Single changes to a minibinder against a DUF503 protein

The starting design is a 93-residue minibinder. Its target is a DUF503 domain-containing protein from an unclassified Candidatus Omnitrophota organism, and the sequence shown may be just one domain.

Target sequence: MIVGVLHVDLHLPFAQSLKDKRSVLKSLKDQLHNRFHIAVAEDDANVKWQRAALGIAALGGDRVTVERCFQQIVEWLDTNRFIELIRVEQEWR

Starting design: MRKRLSFTIALSLSDEEMAEVRRRVPAEVVKTGKIYYLELSKEQAKKLIEVLKEMLERLEKAGSDSEEHKRALERVRKALRKAQNILEDFEAQ

Predicted starting complex, target first:
Amino acid sequence: MIVGVLHVDLHLPFAQSLKDKRSVLKSLKDQLHNRFHIAVAEDDANVKWQRAALGIAALGGDRVTVERCFQQIVEWLDTNRFIELIRVEQEWR
Amino acid sequence: MRKRLSFTIALSLSDEEMAEVRRRVPAEVVKTGKIYYLELSKEQAKKLIEVLKEMLERLEKAGSDSEEHKRALERVRKALRKAQNILEDFEAQ
């Protein structure tokens, strides 16, 4: 059993307020939960409303399975029109 | 906390666009699925920005209205925004 965490850093080019950021992130988290078998949380509070960080945890039988899940998530995030995936980092538990 | 010496950017450039980047930016590159992952130092992020600006200028001068041209413009503009955010992160730490 393997647990992986995908750390993603996002740009929110259309956010004009903290309220906009919260709305975009709530929708994004809901969509992630609906499409993938994962847990997602916002990392520490960011002062910029056009920047956000998420931690996405996945459980799998082996690392290849979790890596495949993370790749599917990254590709899906890349298609979202309200966010831009800037950088990623994998962490393994 | 200690300064990060590198960040991993996620780029959705075409294979030909990425080939030009690889010729001019000496960074480690891994492709998984449709996404190119580059591990960038601060100096490599600056070089990436320079290369992407040059590519964008050439695309804008070409002035085609084809769908392929529009998609190339979008890919390169997005990559440039991501690289600029990475450099900003280096400078803020």

All structures and outcomes here come from computation, with nothing measured at the bench.

The binder's first strand pairs with a target strand, through backbone hydrogen bonds from T8 to target V88 and from A10 to target I86. Binder residues from T32 to Y37 meet a target helix bearing Q71, V74, E75 and D78. The binder's third helix lies across target E84 to R87 and reaches target K48 and R51. Each candidate makes one change to the incumbent, the best design so far, and is compared with it.

N85→F, in the third helix, is predicted to be advantageous. The asparagine hydrogen-bonds to target R51 and rests on target I86, while the phenylalanine lies against both and adds target H11. Broader packing probably outweighs the loss of that bond and of polar contacts from binder K34, K78 and K82 to the target helix. This candidate becomes the incumbent.

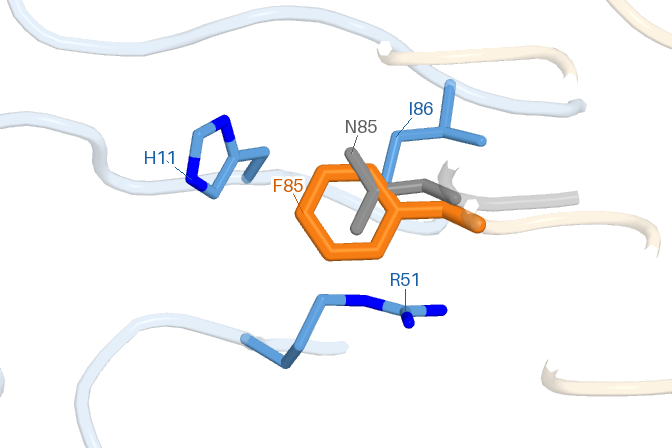
N85→F beside target H11, R51 and I86, with the old side chain gray, the new one orange and target residues blue. Dashes in these pictures mark polar contacts in a single prediction; the text goes by what most predictions agree on, which may be fewer bonds.

K34→R, in a binder loop, is also predicted to be advantageous. The lysine only grazes target E75. Arginine hydrogen-bonds with the E75 backbone and forms a salt bridge with target D78, so its long reach and broad charged tip seem to suit this acidic patch. The incumbent now carries F85 and R34.

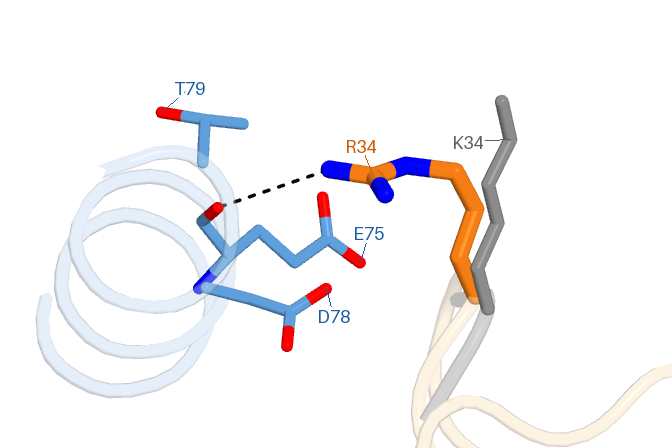
K34→R with target E75, D78 and T79.

E28→P is predicted to be tolerated, with no real gain or loss. Neither residue keeps contact with the target from this loop, and the incumbent stays.

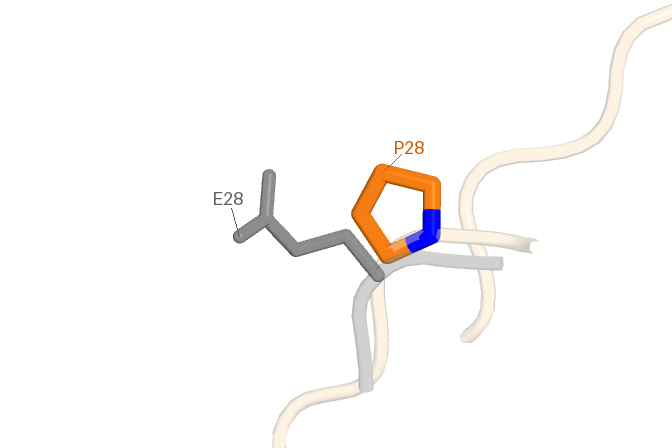
E28→P, with no target residue near enough to draw.

For F7→L, in the first strand, the prediction is damaging. Both side chains lie against target R87, so the contacts alone do not explain it. An aromatic face may suit arginine's flat charged group better than leucine does. F7 stays.

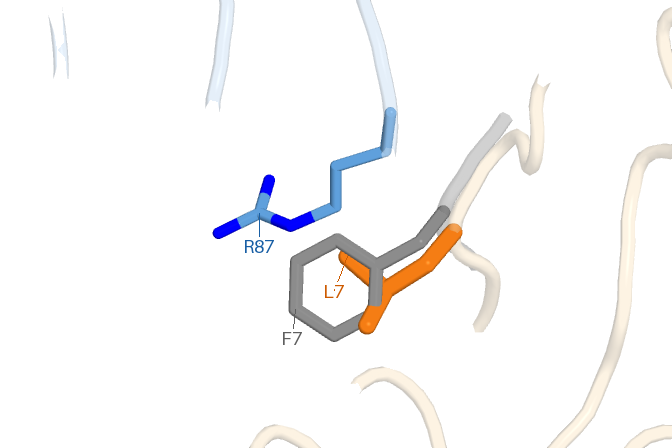
F7→L with target R87.

A10→E, in the same strand, is predicted to be severely damaging. The backbone bond to target I86 and the packing on target L85 survive, and binder K78 gains contact with target E84. However, the new carboxylate sits near target D78, and repulsion in otherwise nonpolar surroundings is the likely cost. The change is dropped.

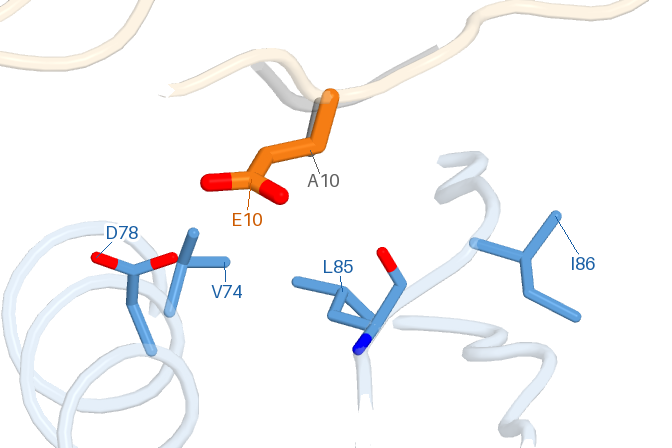
A10→E with target V74, D78, L85 and I86.

D89→S, in the third helix, is likewise predicted to be severely damaging. The aspartate, though close to the like-charged target D9, bridges to both target R51 and R87. Serine holds no steady contact. Binder R34 also loses its D78 salt bridge and a bond to the target backbone, and binder Y37 leaves target V74. New contacts from binder K78 to target D78 and E84 do not compensate. The arginine pair appears to need an acidic partner, and D89 remains.

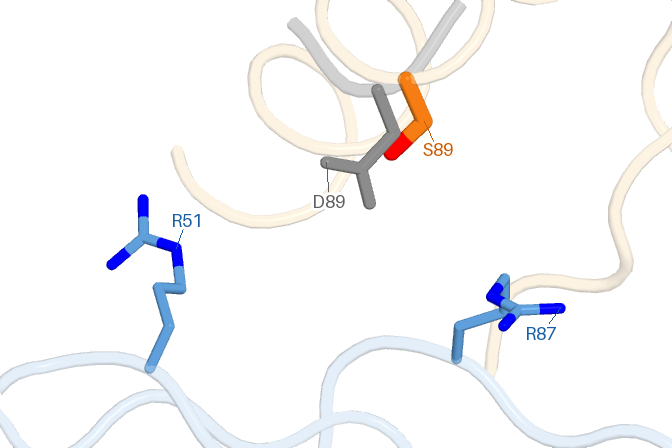
D89→S with target R51 and R87.

R34→E is predicted to be damaging. The hydrogen bonds to target E75 and the salt bridge to target D78 give way to a glancing touch on E75, although binder I35 now packs there. An acid is presumably a poor match for an acidic surface, and the arginine is kept.

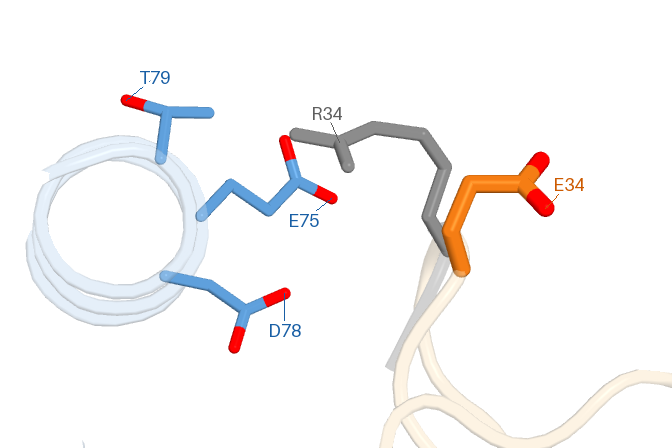
R34→E with target E75, D78 and T79.

Next door in the loop, G33→K is predicted to be damaging. Glycine just brushes target Q71 and E75, whereas lysine packs against E75. Meanwhile binder R34 loses its D78 salt bridge and one bond to E75. The glycine may allow a loop shape that positions the arginine, and it stays.

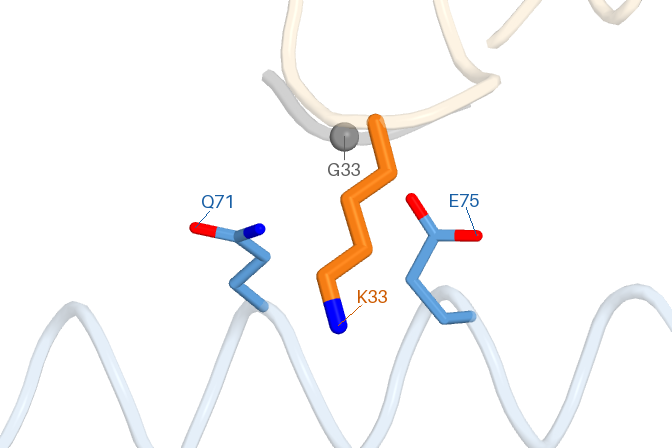
G33→K with target Q71 and E75.

F7→Y is predicted to be tolerated, coming out about level with the incumbent. Tyrosine rests on target R87 as phenylalanine does. Taken with the leucine result, this suggests that the ring matters and the hydroxyl adds little. The incumbent keeps F7.

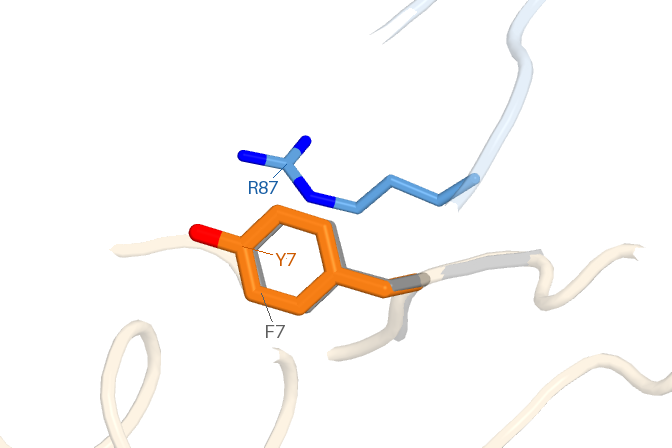
F7→Y with target R87.

The same substitution in the third helix, F85→Y, is predicted to be strongly damaging. Tyrosine retains the packing on target H11, R51 and I86 and adds a hydrogen bond to H11. Elsewhere, binder K78 gains contact with target E84, and binder R34 loses its salt bridge to target D78. Accommodating the hydroxyl may shift the binder, but these contacts do not fully explain so large a drop. F85 is retained.

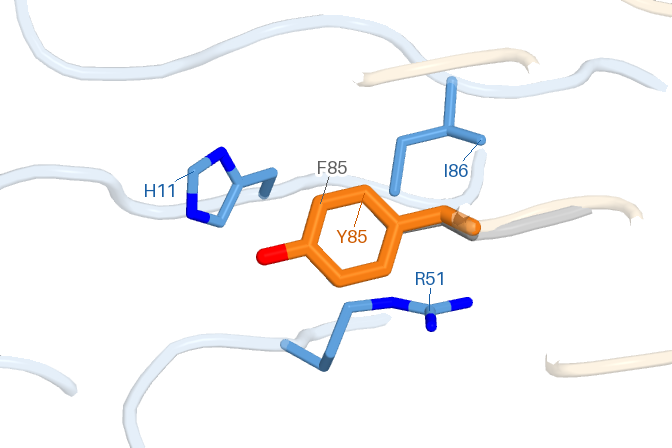
F85→Y with target H11, R51 and I86.

R81→K, one helical turn away, is predicted to be damaging. The arginine forms a salt bridge with target E84, while lysine misses it and only skims target H11. Binder R34 also loses a bond to the target E75 backbone. Positive charge alone seems insufficient without arginine's reach and shape, so R81 stays.

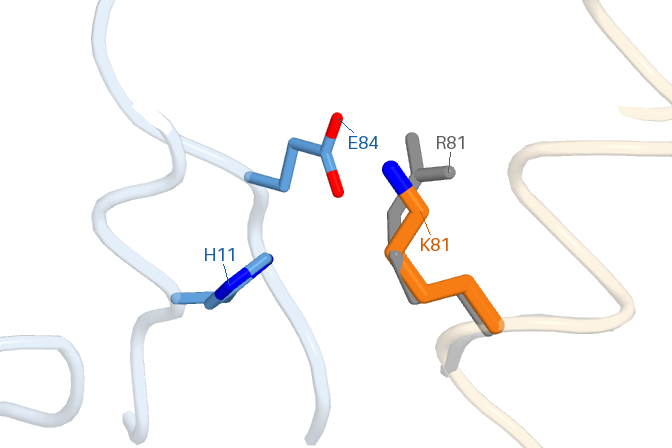
R81→K with target H11 and E84.

R34→M is predicted to be damaging. Methionine keeps a hydrogen bond to target E75 through its own backbone, but loses the other E75 bond and the D78 salt bridge. Binder K78 picks up contact with target E84. Length without a charged tip appears inadequate, and the change is set aside.

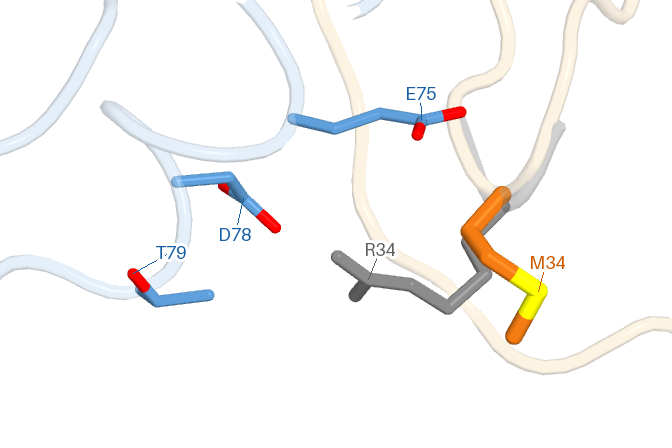
R34→M with target E75, D78 and T79.

With R34→N the prediction is again damaging. Asparagine makes only slight contact with target E75 and none with D78, and binder K78 again settles against target E84. Being polar but short and neutral, it probably cannot span the patch. The incumbent holds.

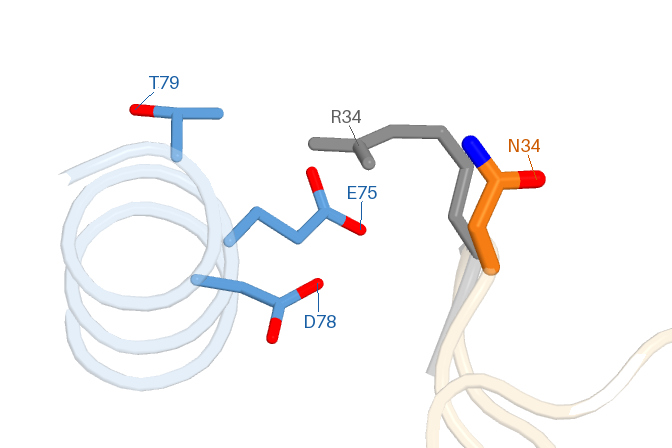
R34→N with target E75, D78 and T79.

A10→G is predicted to be severely damaging. Alanine's packing on target L85 and backbone bond to target I86 dwindle to faint contact. Binder T8 loses its backbone bond to target V88, binder R4 moves off target R87, and binder R34 loses a bond to target E75. A flexible residue with no side chain likely loosens the strand pairing, and the change is discarded.

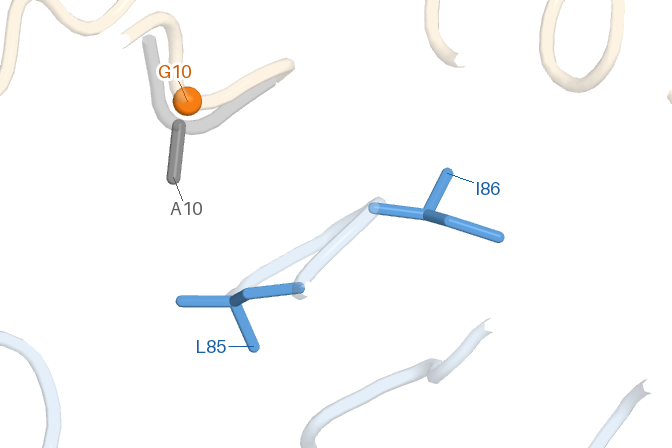
A10→G with target L85 and I86.

R81→F is predicted to be strongly damaging. The salt bridge to target E84 disappears, and the ring finds no lasting contact. Binder K78 moves against E84, while binder Y37 loses target V74. As with lysine, the missing salt bridge is the probable cause, and R81 remains.

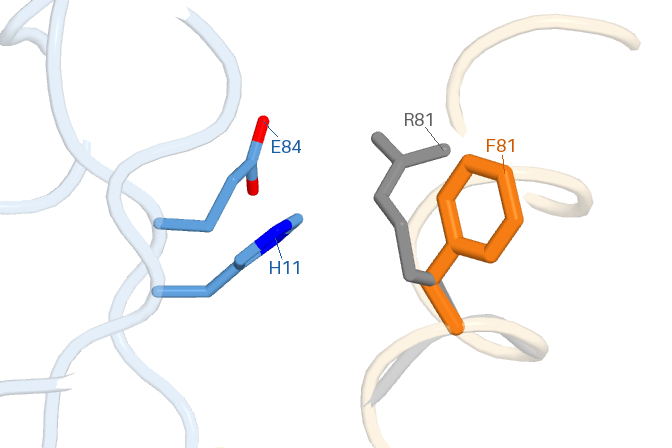
R81→F with target H11 and E84.

A10→V is predicted to be advantageous. Valine preserves the backbone bond to target I86 and extends the packing from target L85 alone to L85, I86, R87 and V88. This branched, nonpolar residue favors strands and plausibly fills space that alanine leaves open, without glutamate's charge or glycine's flexibility. It joins the incumbent.

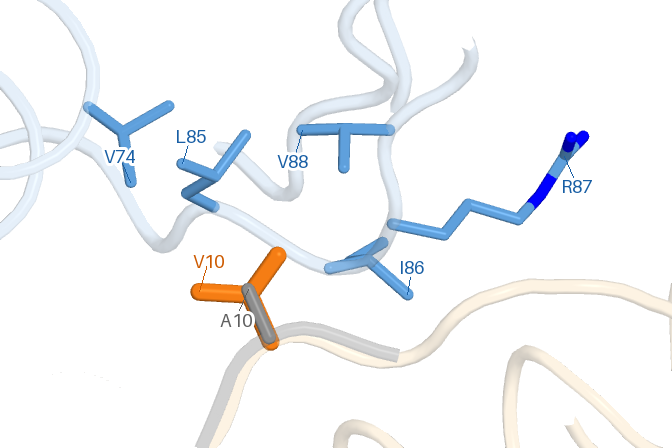
A10→V with target V74, L85, I86, R87 and V88.

The best design overall therefore carries A10→V/K34→R/N85→F. It is predicted to be far better than the start, and its modelled interface is a confident one.

Final design: MRKRLSFTIVLSLSDEEMAEVRRRVPAEVVKTGRIYYLELSKEQAKKLIEVLKEMLERLEKAGSDSEEHKRALERVRKALRKAQFILEDFEAQ

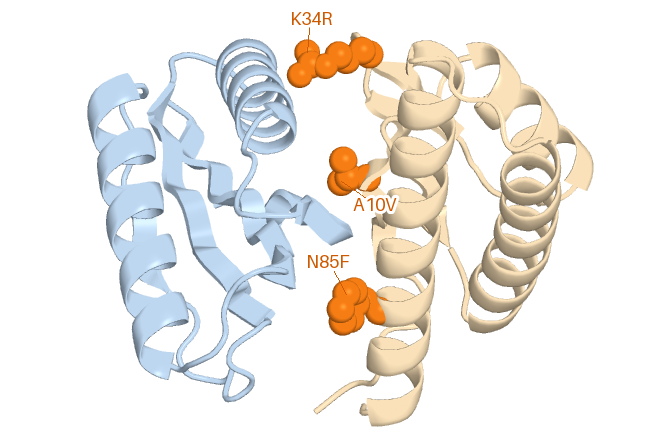
The whole final complex, with the target pale blue, the binder pale orange and side chains that differ from the start shown as orange spheres.

For this target, the predictions favor a binder strand paired with target I86 and V88, with valine at binder position 10 and an aromatic ring at position 7 against target R87. In the third helix they favor phenylalanine at 85 on target H11, R51 and I86, arginine at 81 for target E84, and aspartate at 89 for target R51 and R87. At the target helix they favor arginine at binder 34 for E75 and D78, with glycine kept at 33. Binder I35, Y37, K82 and I86 supply further packing but are untested.

The predictions argue against acid or glycine at binder position 10, leucine at 7, lysine at 33, tyrosine at 85 and serine at 89. They also disfavor every alternative tried for either arginine, including lysine despite its matching charge.